Designing a minibinder against a Lachnospiraceae flavodoxin

The target is flavodoxin from Lachnospiraceae: MSTCIVYYSKHHENTKKVLDAIKAVDSDVVLIDSTQKREADLHGYDRIGFASGIYYSKFAEQILNFAKINLPPQKDVFYIATSGNPLKRYFDSIAEIAEDKQCNELGRFQCKGFDTFGPFKLVGGIQKGHPTEDEITDAVEFYKSL

The starting minibinder is: NELEELLARLERLKDSGDKAAKRALVREVRRRLLEAQRRGEPIRAVARYAEIYYLAGFFNFAESEEEQDRIFEAADRILIAAAKAEQ

Structure prediction before any mutation:
Amino acid sequence: MSTCIVYYSKHHENTKKVLDAIKAVDSDVVLIDSTQKREADLHGYDRIGFASGIYYSKFAEQILNFAKINLPPQKDVFYIATSGNPLKRYFDSIAEIAEDKQCNELGRFQCKGFDTFGPFKLVGGIQKGHPTEDEITDAVEFYKSL
Amino acid sequence: NELEELLARLERLKDSGDKAAKRALVREVRRRLLEAQRRGEPIRAVARYAEIYYLAGFFNFAESEEEQDRIFEAADRILIAAAKAEQ
Repeated sequence: MSTCIVYYSKHHENTKKVLDAIKAVDSDVVLIDSTQKREADLHGYDRIGFASGIYYSKFAEQILNFAKINLPPQKDVFYIATSGNPLKRYFDSIAEIAEDKQCNELGRFQCKGFDTFGPFKLVGGIQKGHPTEDEITDAVEFYKSL
Repeated sequence: NELEELLARLERLKDSGDKAAKRALVREVRRRLLEAQRRGEPIRAVARYAEIYYLAGFFNFAESEEEQDRIFEAADRILIAAAKAEQ
């Protein structure tokens, strides 16, 4: 089974920490940095993940645009989000794109991350120390259950 | 200034158990936000109130989960519009 995860991780590397732990337990997973590539051939992967921090209540535009351009129809997909304020609606953005392409959603996972974006900048950031080791373990367990 | 005062109140109240003061702050921020919109103030100025409004929701100043959801939705709409205007 071949898996890739297309990701965007910028502030405090919250998402990258989660993905590094996944890579440690599945060395065959391919991590695609959406800041380095706008296009890639995803047809060869059995499962395609999208992992992002949250900006303006959505996955990063880099991830949304990458999915619009590159996600083939009828693929198995999953989503990973990190944010200062994990809310279910954050997945709506990426899920809509995958649904329009008739993809099958395997699951979604989110956890807290140290966040200084937008309103949280006014209070010096929130969720310092997140993701915790327990949250990272939960992400790995989520990945293994797919 | 007015925004600094609201933020200072939020910072003082977020770790307190004073529910009445928290709810009063939510109502005041909402009032000032709506008033700024009605006056046609620039979206960047409205966004400053929207940021404080969002934080009040995040720190559980709302009376109910339903009100909290409405706070997040209203604030997000304004913050998204402000970000687009800067592009």

Every structure and binding outcome here comes from computational prediction, and none has been measured.

1. The first round makes four edits to the binder: A20E, E51D, I78V and A81R. Only E51, on helix 3, has steady contact with the target, resting against its P119 and L122. Following these edits, the binder is predicted to bind about as tightly as the starting design, which remains the parent, the best design so far and the base for new edits. D51 keeps both contacts, suggesting that a shorter acidic side chain fits here.

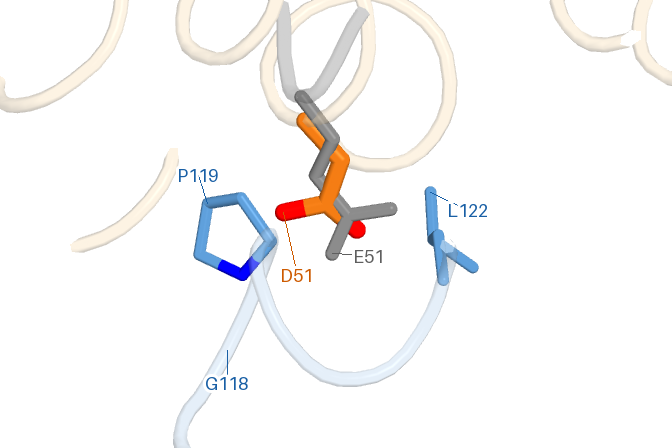
E51D beside target P119 and L122, with the old side chain in gray, the new one in orange and target residues in blue. Here and below, any dashes link polar atoms that lie close in one sampled model; some don't hold up in repeat predictions, and the text doesn't count them.

2. Next come A74L and D76E on helix 4. A74 has no steady target contact, while D76 hydrogen-bonds to target S57 and forms a salt bridge with target R89. In this variant, the binder's predicted hold is stronger, and it becomes the parent. E76 keeps the salt bridge and trades S57 for target Y90, which it both hydrogen-bonds to and lies against. Binder F59 also picks up target I126. Glutamate's extra reach may explain the gain, though A74L could contribute.

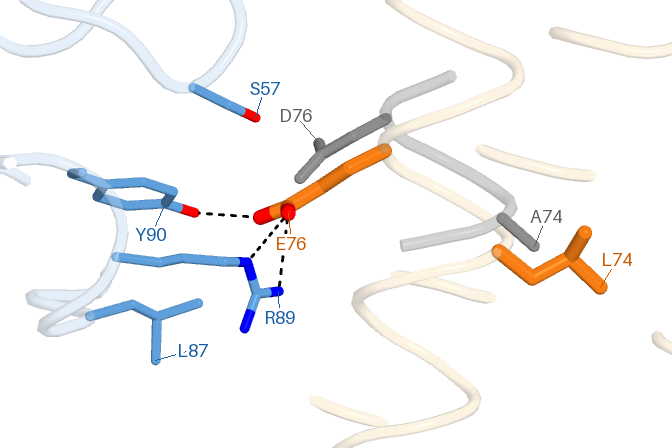
D76E and A74L, shown with target S57, L87, R89 and Y90.

3. Two edits are made to the binder: E51K and E76Q. In the parent, E51 sits against target P119 and L122, and E76 engages target R89 and Y90. The predicted outcome for binding is a steep decline, with no reliable placement of the binder. Neutral glutamine cannot form the salt bridge to R89, and lysine reverses the charge at position 51. Losing either acid could be responsible.

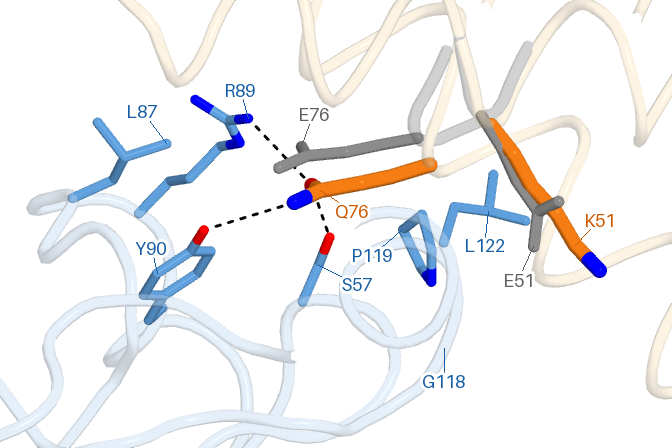
E76Q and E51K, shown with target R89, Y90, P119 and L122.

4. Y54S edits a helix 3 tyrosine that hydrogen-bonds to target N85 and Y90 and lays its ring against target P119 and F120. Taken on its own, Y54S appears to strongly disfavor binding in the prediction, and no convincing complex emerges. Serine has a hydroxyl too, but it is probably too short to reach the same partners, and it has no ring to cover the nonpolar surface.

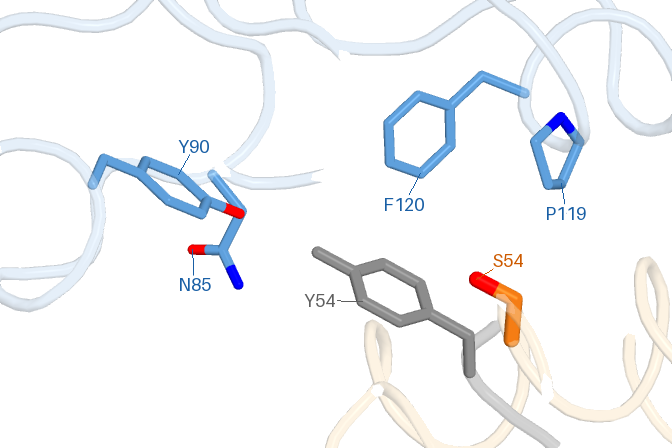
Y54S among target N85, Y90, P119 and F120.

5. This round pairs E73D with A81R, both on helix 4. E73 only grazes target R89, and A81 makes no lasting contact. The computed binding outcome, with the parent as the point of comparison, is a wash, so neither edit is kept. D73 still just brushes R89, and R81 finds no steady partner. Shortening the acid seems to leave this edge of the interface much as it was.

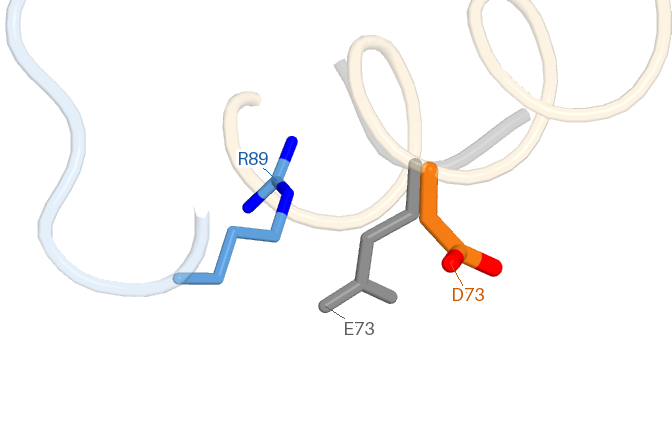
E73D next to target R89.

6. L7M, E11I, Y54Q and F58Y arrive together. On helix 1, L7 touches target L122 and E11 touches target V123. On helix 3, Y54 engages target N85, Y90, P119 and F120, while F58 lies against target N85, F120 and I126. Following these edits, the binder is expected to bind far less tightly, and its position on the target is uncertain. Round 4 makes the loss of Y54 a likely cause, but the other edits may add to it.

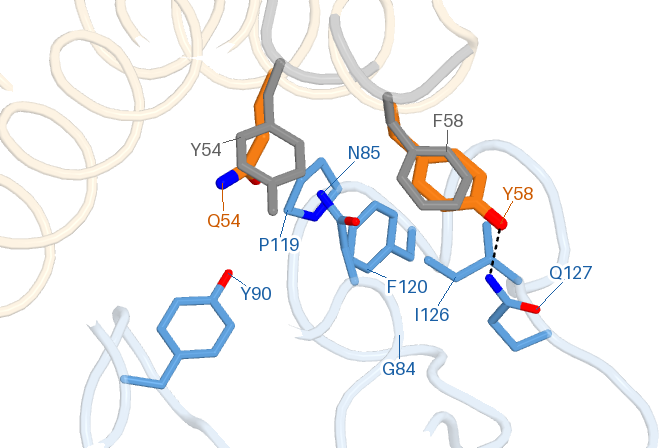
F58Y and Y54Q, shown with target N85, Y90, P119, F120 and I126.

7. The edits are E51Q, L55F, F59A and E76D. E51 and L55 both touch target P119 and L122, and L55 also reaches target F120 and V123. F59 meets target I126, and E76 holds target R89 and Y90. In this variant, the binder's modelled hold is much weaker, with no dependable bound arrangement. Crowding at 55, a lost ring at 59 and altered acids at 51 and 76 are all plausible causes that this round cannot separate.

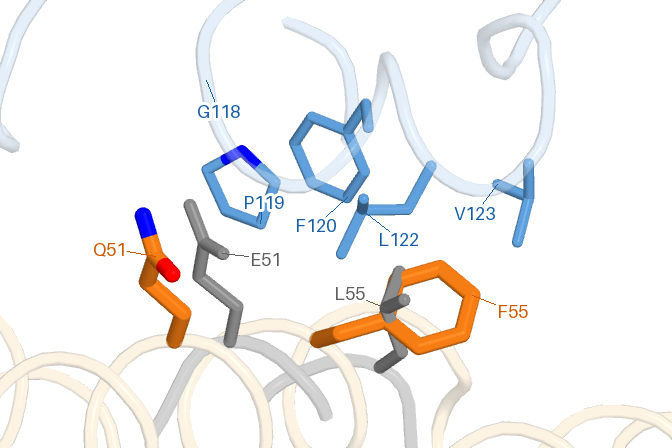
L55F and E51Q beside target P119, F120, L122 and V123.

8. One edit is made near the end of helix 4: A83I, where alanine rests against target Y56. The predicted outcome for binding is a decline. I83 still touches Y56, so the contacts alone do not explain the result. One possibility is that the bulkier, branched isoleucine fits against the ring less comfortably than a small methyl group does.

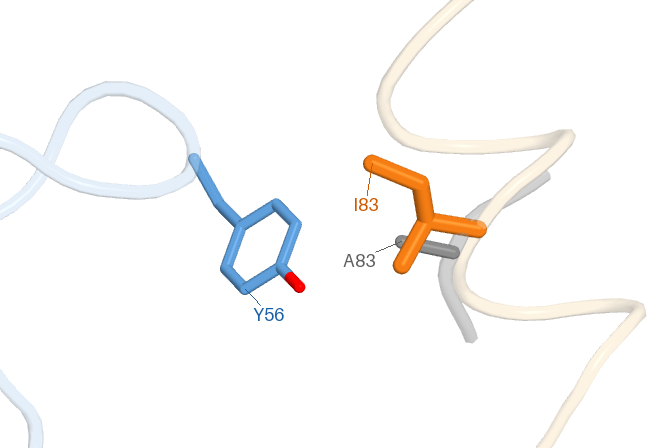
A83I next to target Y56.

9. E11L is combined with E73D. E11 leans on target V123, and E73 is at the fringe of target R89. Taken together, the edits appear to be binding-neutral in the prediction, and the parent stays. L11 only skims V123, and D73 remains marginal. Elsewhere, binder E51 gains a salt bridge to target K121, while binder L55 loses touch with V123. These small shifts may cancel out.

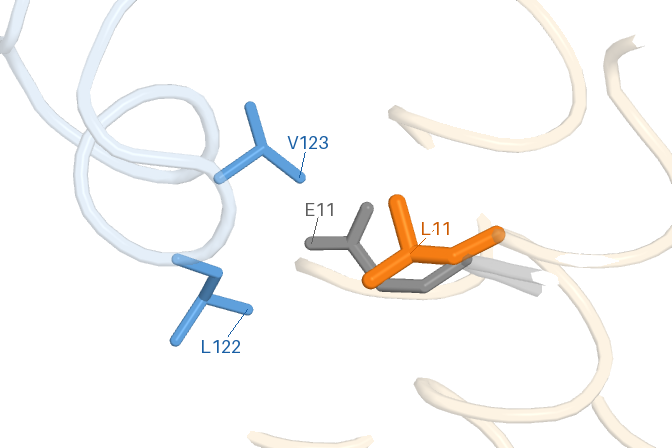
E11L beside target L122 and V123.

10. This round tries E11F, E51Y, Y54W and I80Q. E11 touches target V123, E51 touches target P119 and L122, and I80 touches target Y56. Y54 spans target N85, Y90, P119 and F120. The predicted binding outcome, compared with the parent, is a large loss, and the binder cannot be placed with confidence. Three larger aromatics may overfill the interface, tryptophan lacks the tyrosine hydroxyl, and glutamine makes a nonpolar contact polar. No single edit can be blamed.

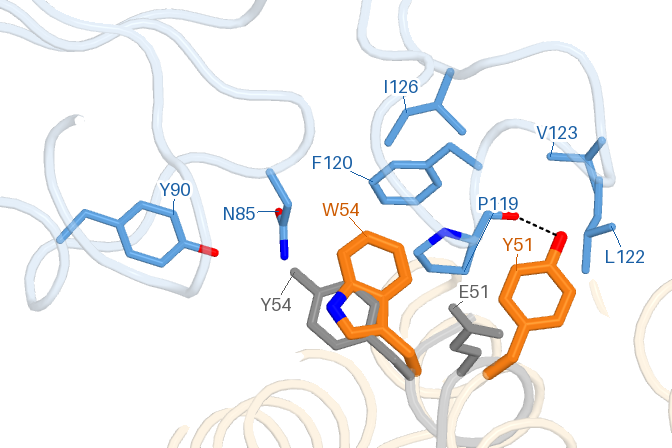
Y54W and E51Y, shown with target N85, Y90, P119, F120 and L122.

11. L55M alters the helix 3 leucine that nestles among target P119, F120, L122 and V123. Following L55M, the binder is predicted to bind less tightly. M55 keeps P119 and F120 but loses L122 and V123. Both side chains are hydrophobic, so shape is the likely difference: leucine's forked tip seems to cover this patch better than methionine's slim, flexible chain.

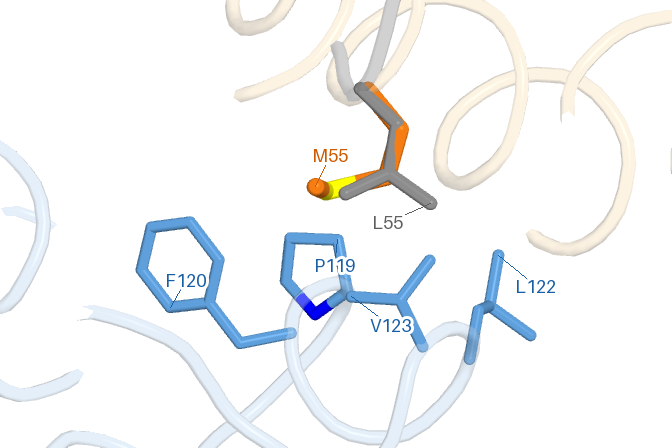
L55M among target P119, F120, L122 and V123.

12. E73L replaces the helix 4 glutamate that makes only glancing contact with target R89. In the E73L variant, the binder's predicted hold is much stronger, and this design becomes the parent. L73 now lies against R89. An acid might seem the natural partner for arginine, but neither glutamate nor aspartate engages it well from here. Leucine probably covers the hydrocarbon part of the arginine, whose charge already has a partner in binder E76.

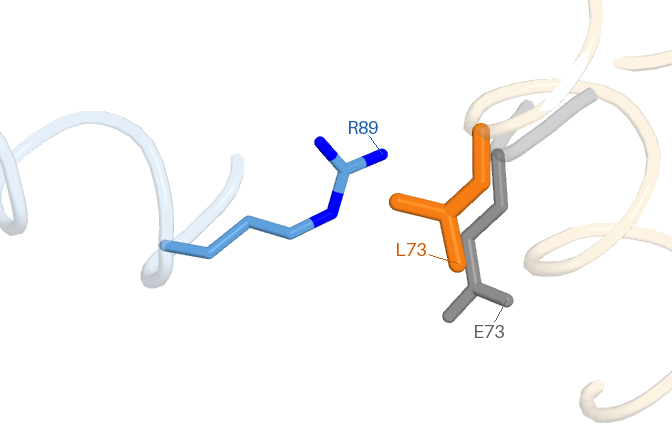
E73L next to target R89.

13. Four edits are made to the binder: V26L, E51D, Q68R and L79I. V26 and Q68 have no steady target contact, E51 touches target P119 and L122, and L79 on helix 4 also touches P119. The computed outcome for binding is an improvement, and all four pass into the new parent. I79 reaches target Y56 as well as P119, R68 brushes target N85, D51 keeps the same partners, and L26 has none. The added packing at 79 is a plausible contributor, though it is not tested separately.

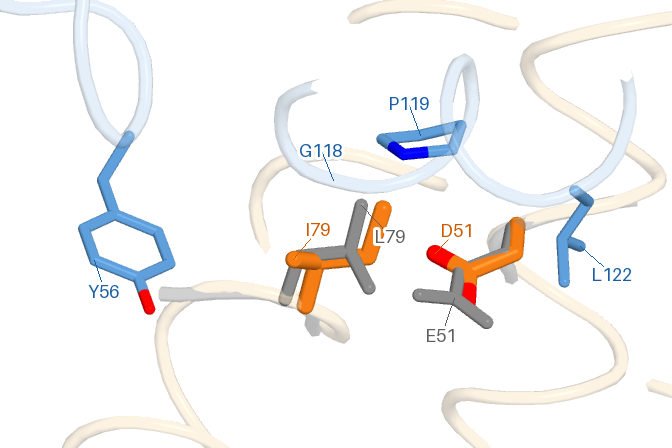
E51D and L79I, shown with target Y56, P119 and L122.

14. F58N edits the helix 3 phenylalanine that sits against target N85, F120 and I126. Taken on its own, F58N is predicted to disfavor binding heavily, leaving no well-defined complex. A small polar amide is probably a poor substitute for a broad ring between the hydrophobic side chains of F120 and I126.

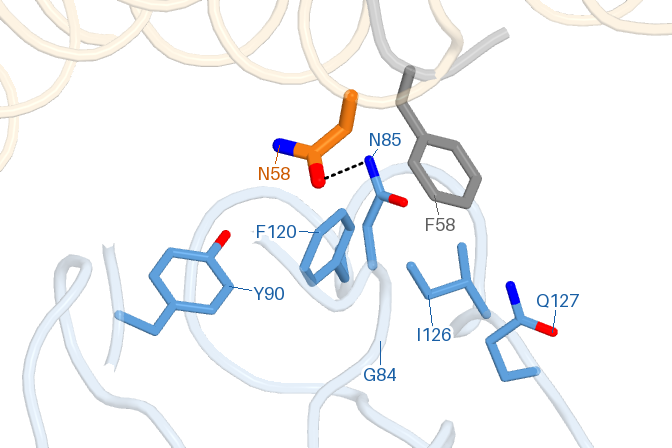
F58N among target N85, F120, I126 and Q127.

15. L55V comes with F58Y. L55 covers target P119, F120, L122 and V123, and F58 covers target N85, F120 and I126. Against the parent, the modelled binding outcome is a large loss. Y58 retains the ring's contacts and adds a hydrogen bond to target Q127, but V55 no longer reaches F120 or L122. The shorter valine may cost more than the new bond offers, although the added hydroxyl could carry its own penalty.

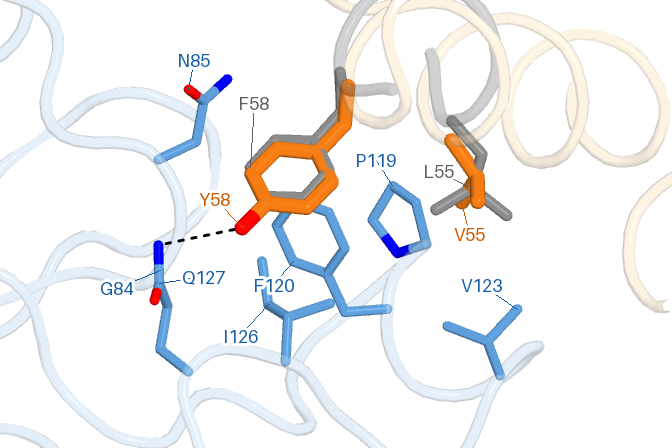
F58Y and L55V, shown with target N85, P119, F120, V123, I126 and Q127.

16. F58A returns to the binder ring that meets target N85, F120 and I126. Following this edit, the binder is expected to bind far less tightly, and its placement is unresolved. Alanine is nonpolar and suits a helix, so asparagine's polarity is unlikely to be the whole story in round 14. Both results point to a need for the ring's bulk.

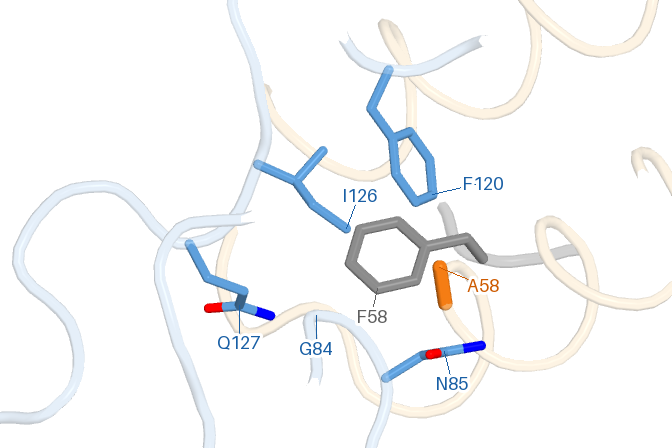
F58A among target N85, F120, I126 and Q127.

17. L7M and D51Q edit two residues that touch target L122, with D51 also touching target P119. In this variant, the binder's predicted hold is much weaker. Both new side chains keep those partners, and the only contact lost is between binder E11 and target V123, which hardly explains so large a drop. The negative charge at 51 may matter, or leucine's shape at 7, or both.

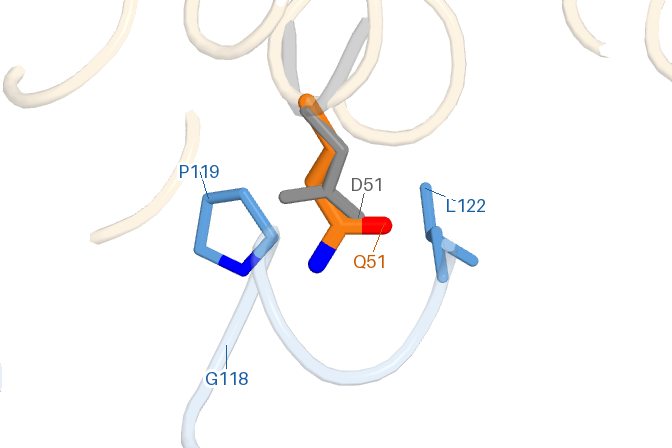
D51Q beside target G118, P119 and L122.

18. Two binder leucines become tyrosines: L55Y and L73Y. L55 sits among target P119, F120, L122 and V123, and L73 lies against target R89. The predicted outcome for binding is a sharp decline, with no trustworthy bound structure. Tyrosine may be too large for the space at 55, in line with the phenylalanine variant in round 7, but the edit at 73 could also undo the gain from round 12.

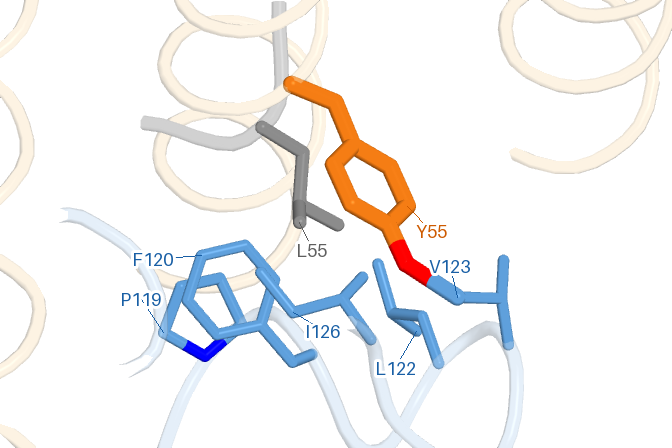
L55Y among target P119, F120, L122, V123 and I126.

The best design overall is the parent made in round 13. It carries V26L, E51D, Q68R, E73L, A74L, D76E and L79I, and it is predicted to bind far better than the starting design, with a confidently modelled interface.

Its sequence is: NELEELLARLERLKDSGDKAAKRALLREVRRRLLEAQRRGEPIRAVARYADIYYLAGFFNFAESEEERDRIFLLAERIIIAAAKAEQ

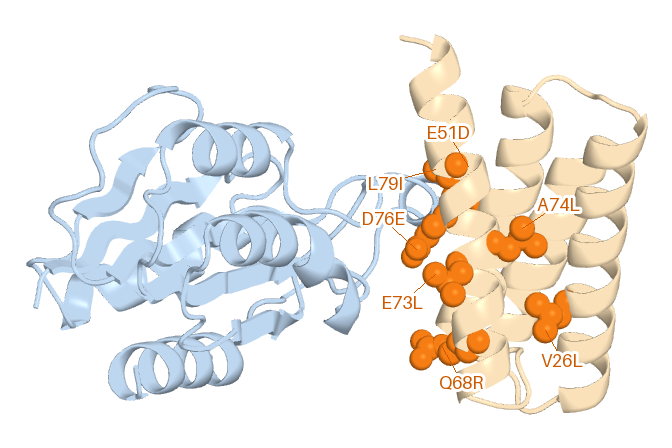
The final complex, with the target in pale blue, the binder in pale orange and side chains that differ from the start as orange spheres.

So what does this target want from a binder? The predictions favor a closely fitted hydrophobic face on helix 3, covering target P119, F120, L122, V123 and I126. Binder position 54 wants tyrosine, whose ring packs while its hydroxyl can bond to target N85 and Y90. Position 58 wants a large ring, with phenylalanine the best supported, and position 55 wants leucine, where even methionine falls short. Binder L7, E11 and F59 line the edge of this patch.

On helix 4, the predictions favor meeting target R89 in two ways: with leucine at 73, the clearest gain from a single edit, and with an acid at 76. In the final model, binder E76 also hydrogen-bonds to both S57 and Y90 of the target. Binder F72 covers target L87, while the nonpolar I79, I80 and A83 gather around target Y56.

The predictions argue against shrinking the aromatics at binder positions 54 and 58, reshaping L55, or enlarging A83 to isoleucine. Keeping acids at 51 and 76 also looks prudent: every variant that gives one up is predicted to bind far worse, though always with other edits alongside.